# Editing an antibody against a Gracilibacillus KTSC protein

The surface this antibody Fv covered on the KTSC domain-containing protein from Gracilibacillus joined an N-terminal strand, neighbouring loops and helices, mixing hydrophobic side chains with polar and charged ones. All structures and outcomes here were computed, and none was measured.

Target: MMKTTTFNRQLWELNSFDSISYDKEKKLLCIYFFNGITLEFHSISEEIIFQFILETNKEGFIEERLKTTFPFHEVTCPSSVHLNM

Starting design: VH: DVQLQESGPSLVKPSQTLSLTCSVTGDPIRNDVWSWIRKFPGNRLEYMGFVTYSGITYYNPSLKSRISITRDTSKNQYYLDLNSVTTEDTATYYCANGPLRYWGQGTLVTVSA VL: DIVLTQSPATLSVTPGNSVSLSCRASQSISNRLHWYQQKSHESPRLLIKYASKLMSGIPSRFSGSGSGTDFTLSINSVETEDFGMYFCQQGENSLFTFGGGTKLEIK

Here is the predicted structure of the unmutated complex.
């Protein structure tokens, strides 16, 4: 089941996104950027989600841990289409 | 800014459930991550867990069989329930926002017969 | 669990002198070490995040350094308002843990 969480932008000092969705069974994390891009990360355990939820430098966590450790791609449609917009 | 206030009983008997409320003002709870922390006599701090607006919860493994953190979005409140307490649960309990930037005043809960 | 060991347990200082407080982690936590101040009858106050980033509104006499396992909080020219407890906290994993604290007291 996909669950969505929104963060207070000022409190978390966020400039590029403020919401994520996570599906525990699929280990799928979606991050919804304000510029219209969605990043879909695969193989994301609950432990990684808990670390991300608690992380105060979330944009740094995306670039330094998520993008470097886990498979990901840009999506607007399920599985077979990758749109870079 | 965010203001947090703990409320609940200051005295709980062993084997009962400790129940606390965190009331949040200045920022809706639907947009954040809300934590509970406790400070034991002797200045030891323990992170207890969090709940998000969507209901994602994390509990400290040492408490997982006894703890429940819930929220009521219509009241802008978060709750802590800790079951089967002992005197070792005597502590000052704090609610805090997710980055631990803003903390409540803390409420001392004594577990005693 | 990641254990944080703070030393010394108590540090006595005359106002105007400088001090350093130590926090040592049982394993590498990169820069995910945060410092809090707690004065008597108050809630913890976040001073420094990510080892060295000073929070807004915190006096510049506070600074932090370190990476990996060894971290230091420095207070240049201690003022009377600085006396109290200081805690380090690691955010490397989802189970946040705290050090045992250093009490900064007047000499």
């Amino acid at each position: 089941m996909m669950k969505t969480t929104t963060f207070n932008r000022q409190l978390w000092e966020l400039n590029s996104f403020d919401s994520i969705s996570y599906d525990k069974e699929k280990k799928l994390l979606c991050i919804y950027f304000f510029n219209g891009i969605t990043l879909e990360f695969h193989s994301i355990s609950e432990e990684i989600i808990f670390q991300f939820i608690l992380e105060t430098n979330k944009e740094g966590f995306i670039e330094e841990r998520l993008k470097t450790t886990f498979p990901f791609h840009e999506v607007t449609c399920p599985s077979s289409v990758h749109l870079n917009m | 800014d965010v203001q947090l206030q703990e409320s609940g009983p200051s005295l709980v008997k062993p084997s009962q459930t400790l129940s606390l409320t965190c009331s949040v003002t200045g920022d809706p709870i639907r947009n954040d991550v809300w934590s509970w922390i406790r400070k034991f006599p002797g200045n030891r701090l323990e992170y207890m867990g969090f709940v998000t607006y969507s209901g994602i919860t994390y509990y400290n493994p040492s408490l997982k069989s006894r703890i429940s953190i819930t929220r009521d979005t219509s009241k802008n409140q978060y709750y802590l329930d800790l079951n089967s307490v002992t005197t070792e649960d005597t502590a000052t309990y704090y609610c805090a926002n997710g980055p631990l930037r803003y903390w409540g005043q803390g409420t001392l809960v004594t577990v005693s017969a | 669990d990641i254990v944080l060991t703070q030393s010394p347990a108590t540090l006595s200082v005359t106002p105007g002198n400088s001090v350093s407080l130590s926090c040592r982690a049982s394993q590498s936590i990169s820069n995910r070490l945060h410092w809090y101040q707690q004065k008597s009858h108050e809630s913890p106050r976040l001073l420094i995040k990510y080892a060295s980033k000073l929070m807004s509104g915190i006096p510049s006499r506070f600074s932090g350094s370190g990476s990996g396992t060894d971290f230091t909080l420095s207070i240049n020219s201690v003022e009377t308002e600085d006396f109290g407890m200081y805690f380090c906290q690691q955010g490397e994993n989802s189970l946040f843990t705290f050090g045992g604290g250093t009490k900064l007291e007047i000499k």

Binder residues are marked HC (heavy chain) or LC (light chain), and unmarked residues are the target's. Numbering runs sequentially along each chain. Each step was compared with the template, the best design up to that point.

## Step 1: HC D32G and LC E92K

Adding HC D32G and LC E92K weakened predicted binding. HC D32 had hydrogen-bonded to W12, and LC E92 had formed a salt bridge with R65. The glycine only grazed T6 and the lysine only grazed Q51, so either lost interaction could explain the drop. The template stayed.

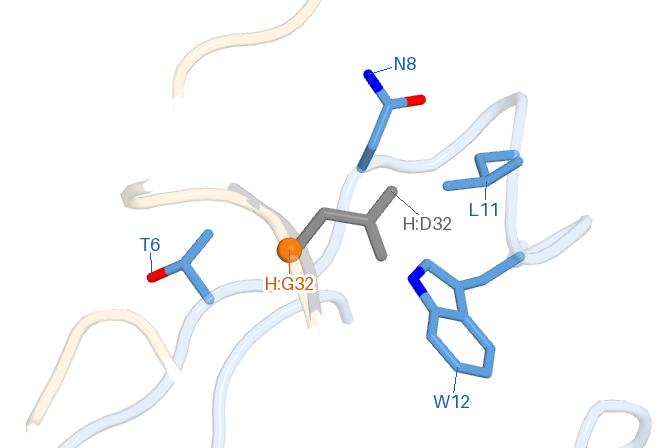
HC D32G near target T6, N8 and W12, with the old side chain gray, the new one orange and target residues blue. Here and below, any dashes link polar atoms that lie close in one sampled model; the discussion ignores those that don't recur across predictions.

## Step 2: HC F50W, LC R32E and LC Y50N

With HC F50W, LC R32E and LC Y50N, the binder appeared in the model to bind far less tightly. No reliable pose emerged, and the edits were dropped. HC F50 had rested against target F50, I53 and L54, while LC Y50 had hydrogen-bonded to the E55–N57 loop. Replacing LC R32, the salt-bridge partner of E55, with an acid may have introduced repulsion.

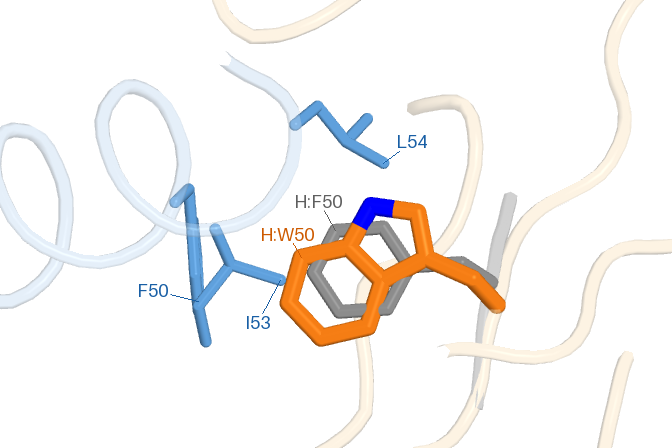
HC F50W beside target F50, I53 and L54.

## Step 3: HC D32E and HC F50K

For HC D32E with HC F50K, the predicted binding outlook was strongly negative. This discarded variant could not be placed with confidence either. Lysine would bring a charge to a hydrophobic patch, and the longer glutamate might miss the bond to W12, but both explanations are inferences.

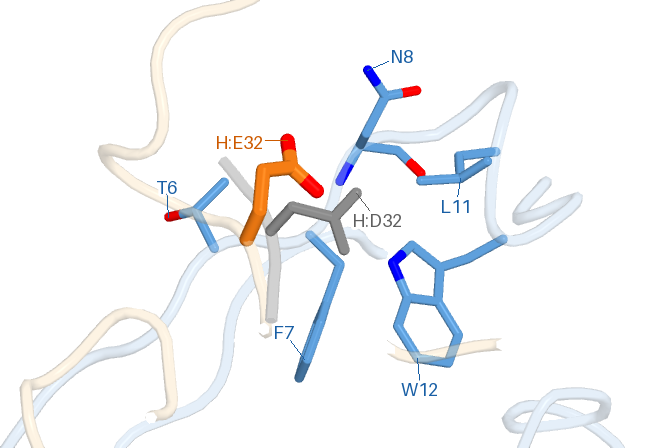
HC D32E, laid onto the template's pose, near target F7, N8 and W12.

## Step 4: LC R32W and LC S94N

The sequence containing LC R32W and LC S94N was predicted to bind much more loosely and was set aside. Its pose was uncertain. Tryptophan cannot form the arginine's salt bridge with E55, and asparagine may have fitted poorly where the serine had hydrogen-bonded to E47 and touched target F50.

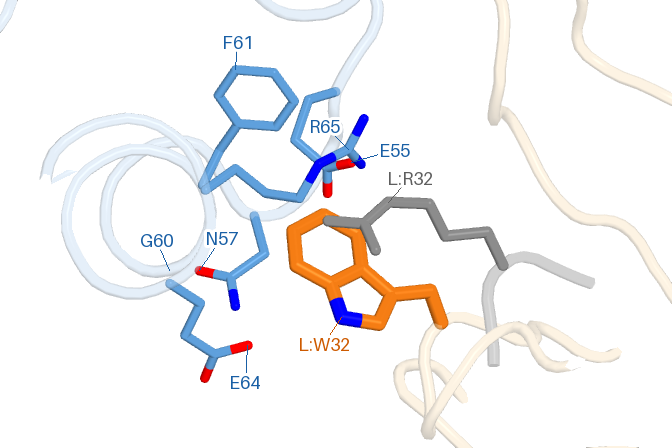
LC R32W near target E55, F61 and R65.

## Step 5: HC S54D and LC F96Q

Edited with HC S54D and LC F96Q, the binder was expected to bind about as strongly as before. The aspartate traded the serine's hydrogen bonds to T4 and T5 for one to the T6 backbone, and the glutamine still lay against L54. Elsewhere, HC N31 reached T6 while some contact with N8 and L11 disappeared. With no clear gain, the template was unchanged.

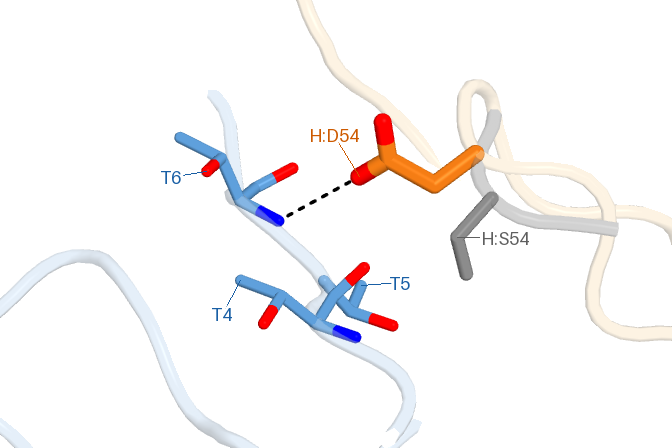
HC S54D beside target T4, T5 and T6.

## Step 6: HC D27N, HC V33I and HC T52Y

Against the template, the HC D27N, HC V33I and HC T52Y variant was computed to bind far more weakly. The asparagine lost the hydrogen bond to N8, the isoleucine lost contact with F7, and the tyrosine kept T5 but left I53. HC S54 also released T4 and T5, suggesting that the added bulk disturbed the fit along the strand. None of the edits was kept.

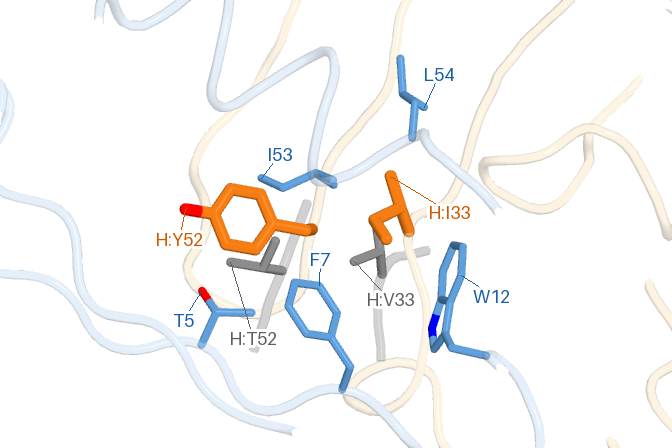
HC V33I and HC T52Y among target T5, F7, W12 and I53.

## Step 7: HC N31R and LC N93T

Adding HC N31R and LC N93T tightened predicted binding, and this became the template. The arginine gave up a backbone hydrogen bond with N8 but lay across both T6 and N8, while HC D32 gained a backbone bond to T6. LC position 93 made only glancing contact before and after. A closer fit to the strand may have helped, although the edits were not tested apart.

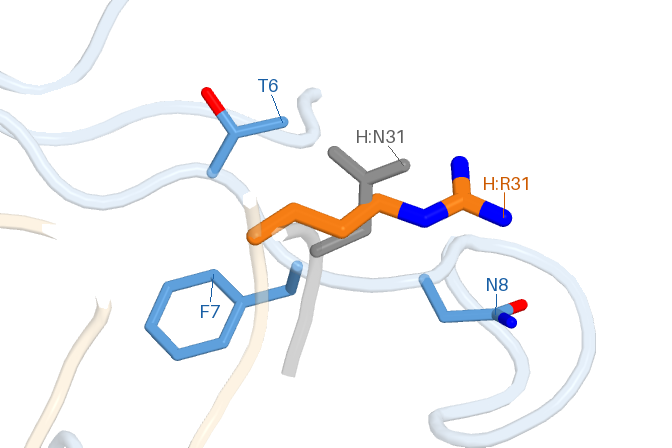
HC N31R beside target T6, F7 and N8.

## Step 8: HC P99V and LC S94G

With HC P99V and LC S94G, the modelled binder appeared to hold the target less tightly. Valine kept the proline's contacts with L11 and W12, but glycine lost the serine's hydrogen bond to E47 and its packing against target F50. HC R101 also left L11. These losses plausibly explain the result, and the template stood.

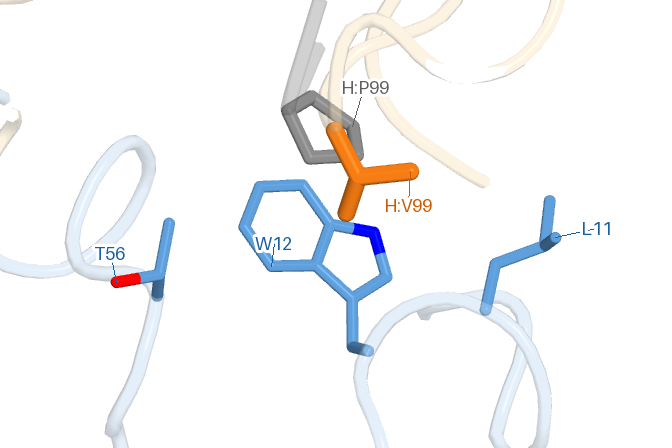
HC P99V near target L11, W12 and T56.

## Step 9: HC P28S, HC T57I and LC N31K

The computed outlook for HC P28S, HC T57I and LC N31K was positive, and all three were carried forward. At most, these positions brushed target F50, so their own contacts did not explain the gain. Nearby, HC G55 gained a backbone hydrogen bond to K3 and HC I56 reached I49, while HC T52 left I53 and HC S54 lost its bond to T5.

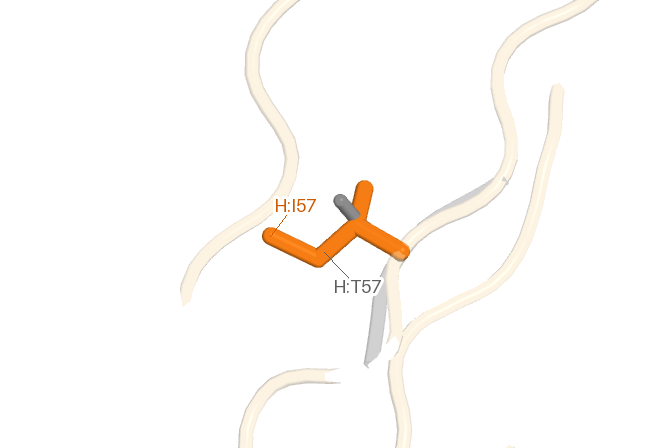
HC T57I, with no target residue close enough to be drawn.

## Step 10: HC D32I, HC T52I and LC Y50P

The sequence containing HC D32I, HC T52I and LC Y50P bound far more loosely in the prediction. HC I32 lay against T5, F7 and W12 but lacked the aspartate's hydrogen bonds to T6 and W12. HC I52 swapped T5 for target F50, and LC P50 lost the tyrosine's contact with N57. The new hydrophobic contacts apparently could not compensate, and the edits were discarded.

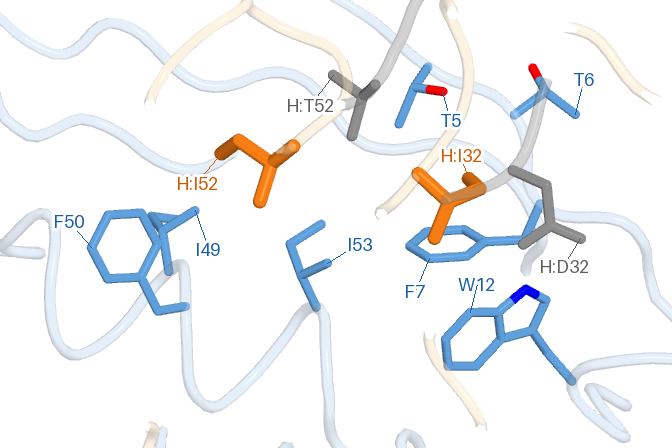
HC D32I and HC T52I near target T5, F7, W12 and F50.

## Step 11: HC F50M and HC Y58E

Once edited with HC F50M and HC Y58E, the binder was expected to bind much less strongly. Methionine only skimmed target F50, I53 and L54, where phenylalanine had packed. Glutamate still touched target F50 but put a charge in place of a ring. This patch probably suited aromatic partners better, and the template kept both of its rings.

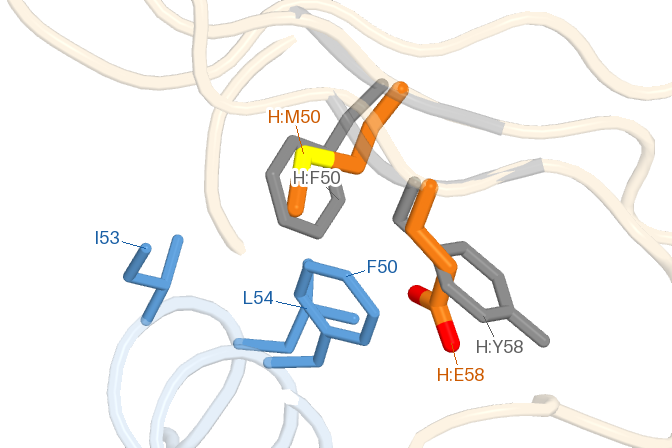
HC F50M and HC Y58E facing target F50, I53 and L54.

## Step 12: HC G55V and LC S94I

Beside the template, the HC G55V and LC S94I variant was the weaker predicted binder and went no further. Valine lost the glycine's backbone bond to K3, perhaps because it restricted the loop's shape. Isoleucine nestled against E47, F50 and Q51, but had no hydroxyl to offer E47.

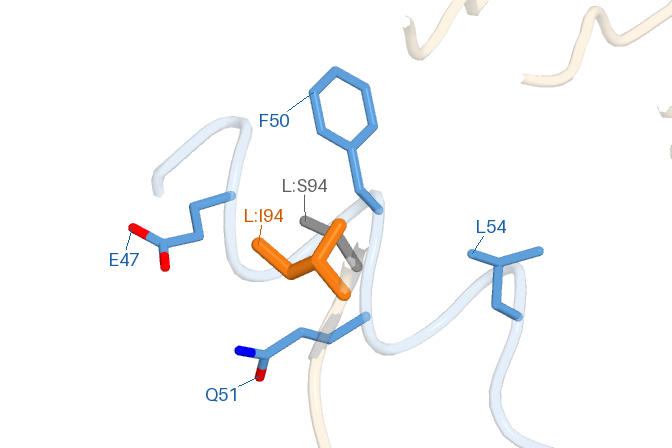
LC S94I among target E47, F50, Q51 and L54.

## Step 13: LC R32F and LC S94D

Adding LC R32F and LC S94D loosened modelled binding, so the template remained. Phenylalanine lay against E55 and F61 but gave up the salt bridge. Aspartate made no stable contact, possibly because E47 repelled it. The salt bridge between LC K49 and E13 also disappeared.

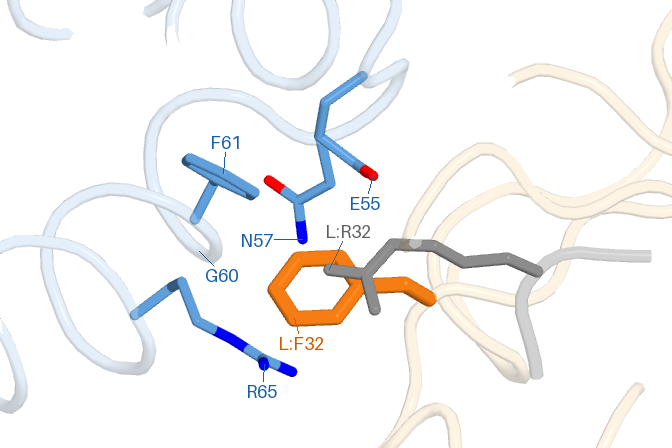
LC R32F near target E55, F61 and R65.

## Step 14: HC D32Y and LC Y50Q

With HC D32Y and LC Y50Q, the binder appeared in the prediction to bind less tightly, and neither edit was retained. The glutamine kept contact with N57 and added hydrogen bonds to E55 and T56. The new tyrosine rested on N8 and L11, abandoning the aspartate's bonds to T6 and W12, which made it the likelier cause.

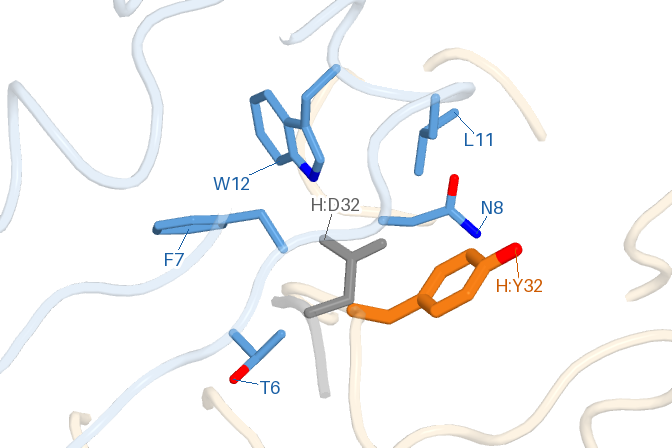
HC D32Y near target T6, N8, L11 and W12.

## Step 15: HC Y53G and LC F96L

For HC Y53G with LC F96L, the predicted outlook was positive, and the variant became the template. Leucine packed against L54 as phenylalanine had, and HC position 53 had no lasting target contact in either form. HC T52 regained I53 and HC S54 regained its bond to T5, though HC I56 left I49. Removing the tyrosine may have let this loop settle, but neither edit was isolated.

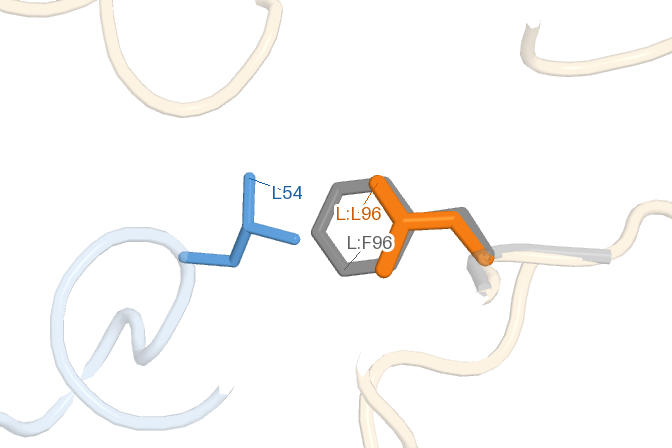
LC F96L beside target L54.

## The resulting design

The best design came from step 15, with a confidently modelled interface and far stronger predicted binding than the start. It carried HC P28S, HC N31R, HC Y53G, HC T57I, LC N31K, LC N93T and LC F96L.

Final design: VH: DVQLQESGPSLVKPSQTLSLTCSVTGDSIRRDVWSWIRKFPGNRLEYMGFVTGSGIIYYNPSLKSRISITRDTSKNQYYLDLNSVTTEDTATYYCANGPLRYWGQGTLVTVSA VL: DIVLTQSPATLSVTPGNSVSLSCRASQSISKRLHWYQQKSHESPRLLIKYASKLMSGIPSRFSGSGSGTDFTLSINSVETEDFGMYFCQQGETSLLTFGGGTKLEIK

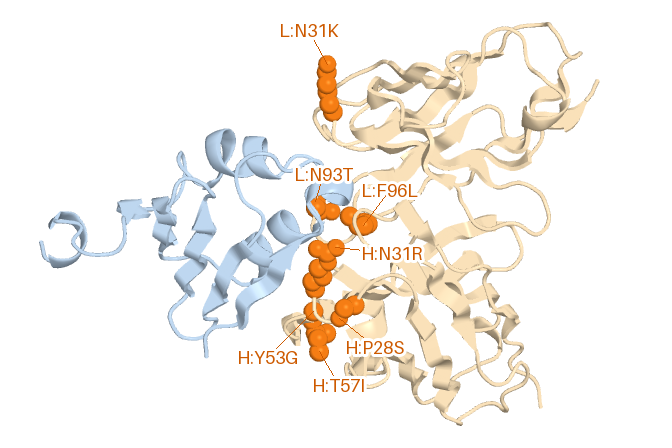
The final complex, with the target pale blue, the binder pale orange and side chains that differ from the start as orange spheres.

## What this target wants

The predictions favored hydrophobic cover for the helices: HC F50 and HC Y58 on target F50, a leucine at LC 96 on L54, and compact HC V33 and HC P99 against W12. Along the strand, they favored HC R31 across T6 and N8, HC D32 bonding to T6 and W12, small polar HC T52 and HC S54, and HC G55 at K3.

Around the edge, they favored complementary charges: LC R32 with E55, LC K49 and LC K53 with E13, and LC E92 with R65. LC S94 supplied a small hydrogen-bond donor for E47, and LC Y50 covered N57.

The predictions argued against replacing HC D32, HC F50, HC T52, LC R32, LC Y50 or LC S94, since every variant that did so fared worse, and especially against trading polar bonds for bulk. Because edits always came in groups, these preferences remain inferences.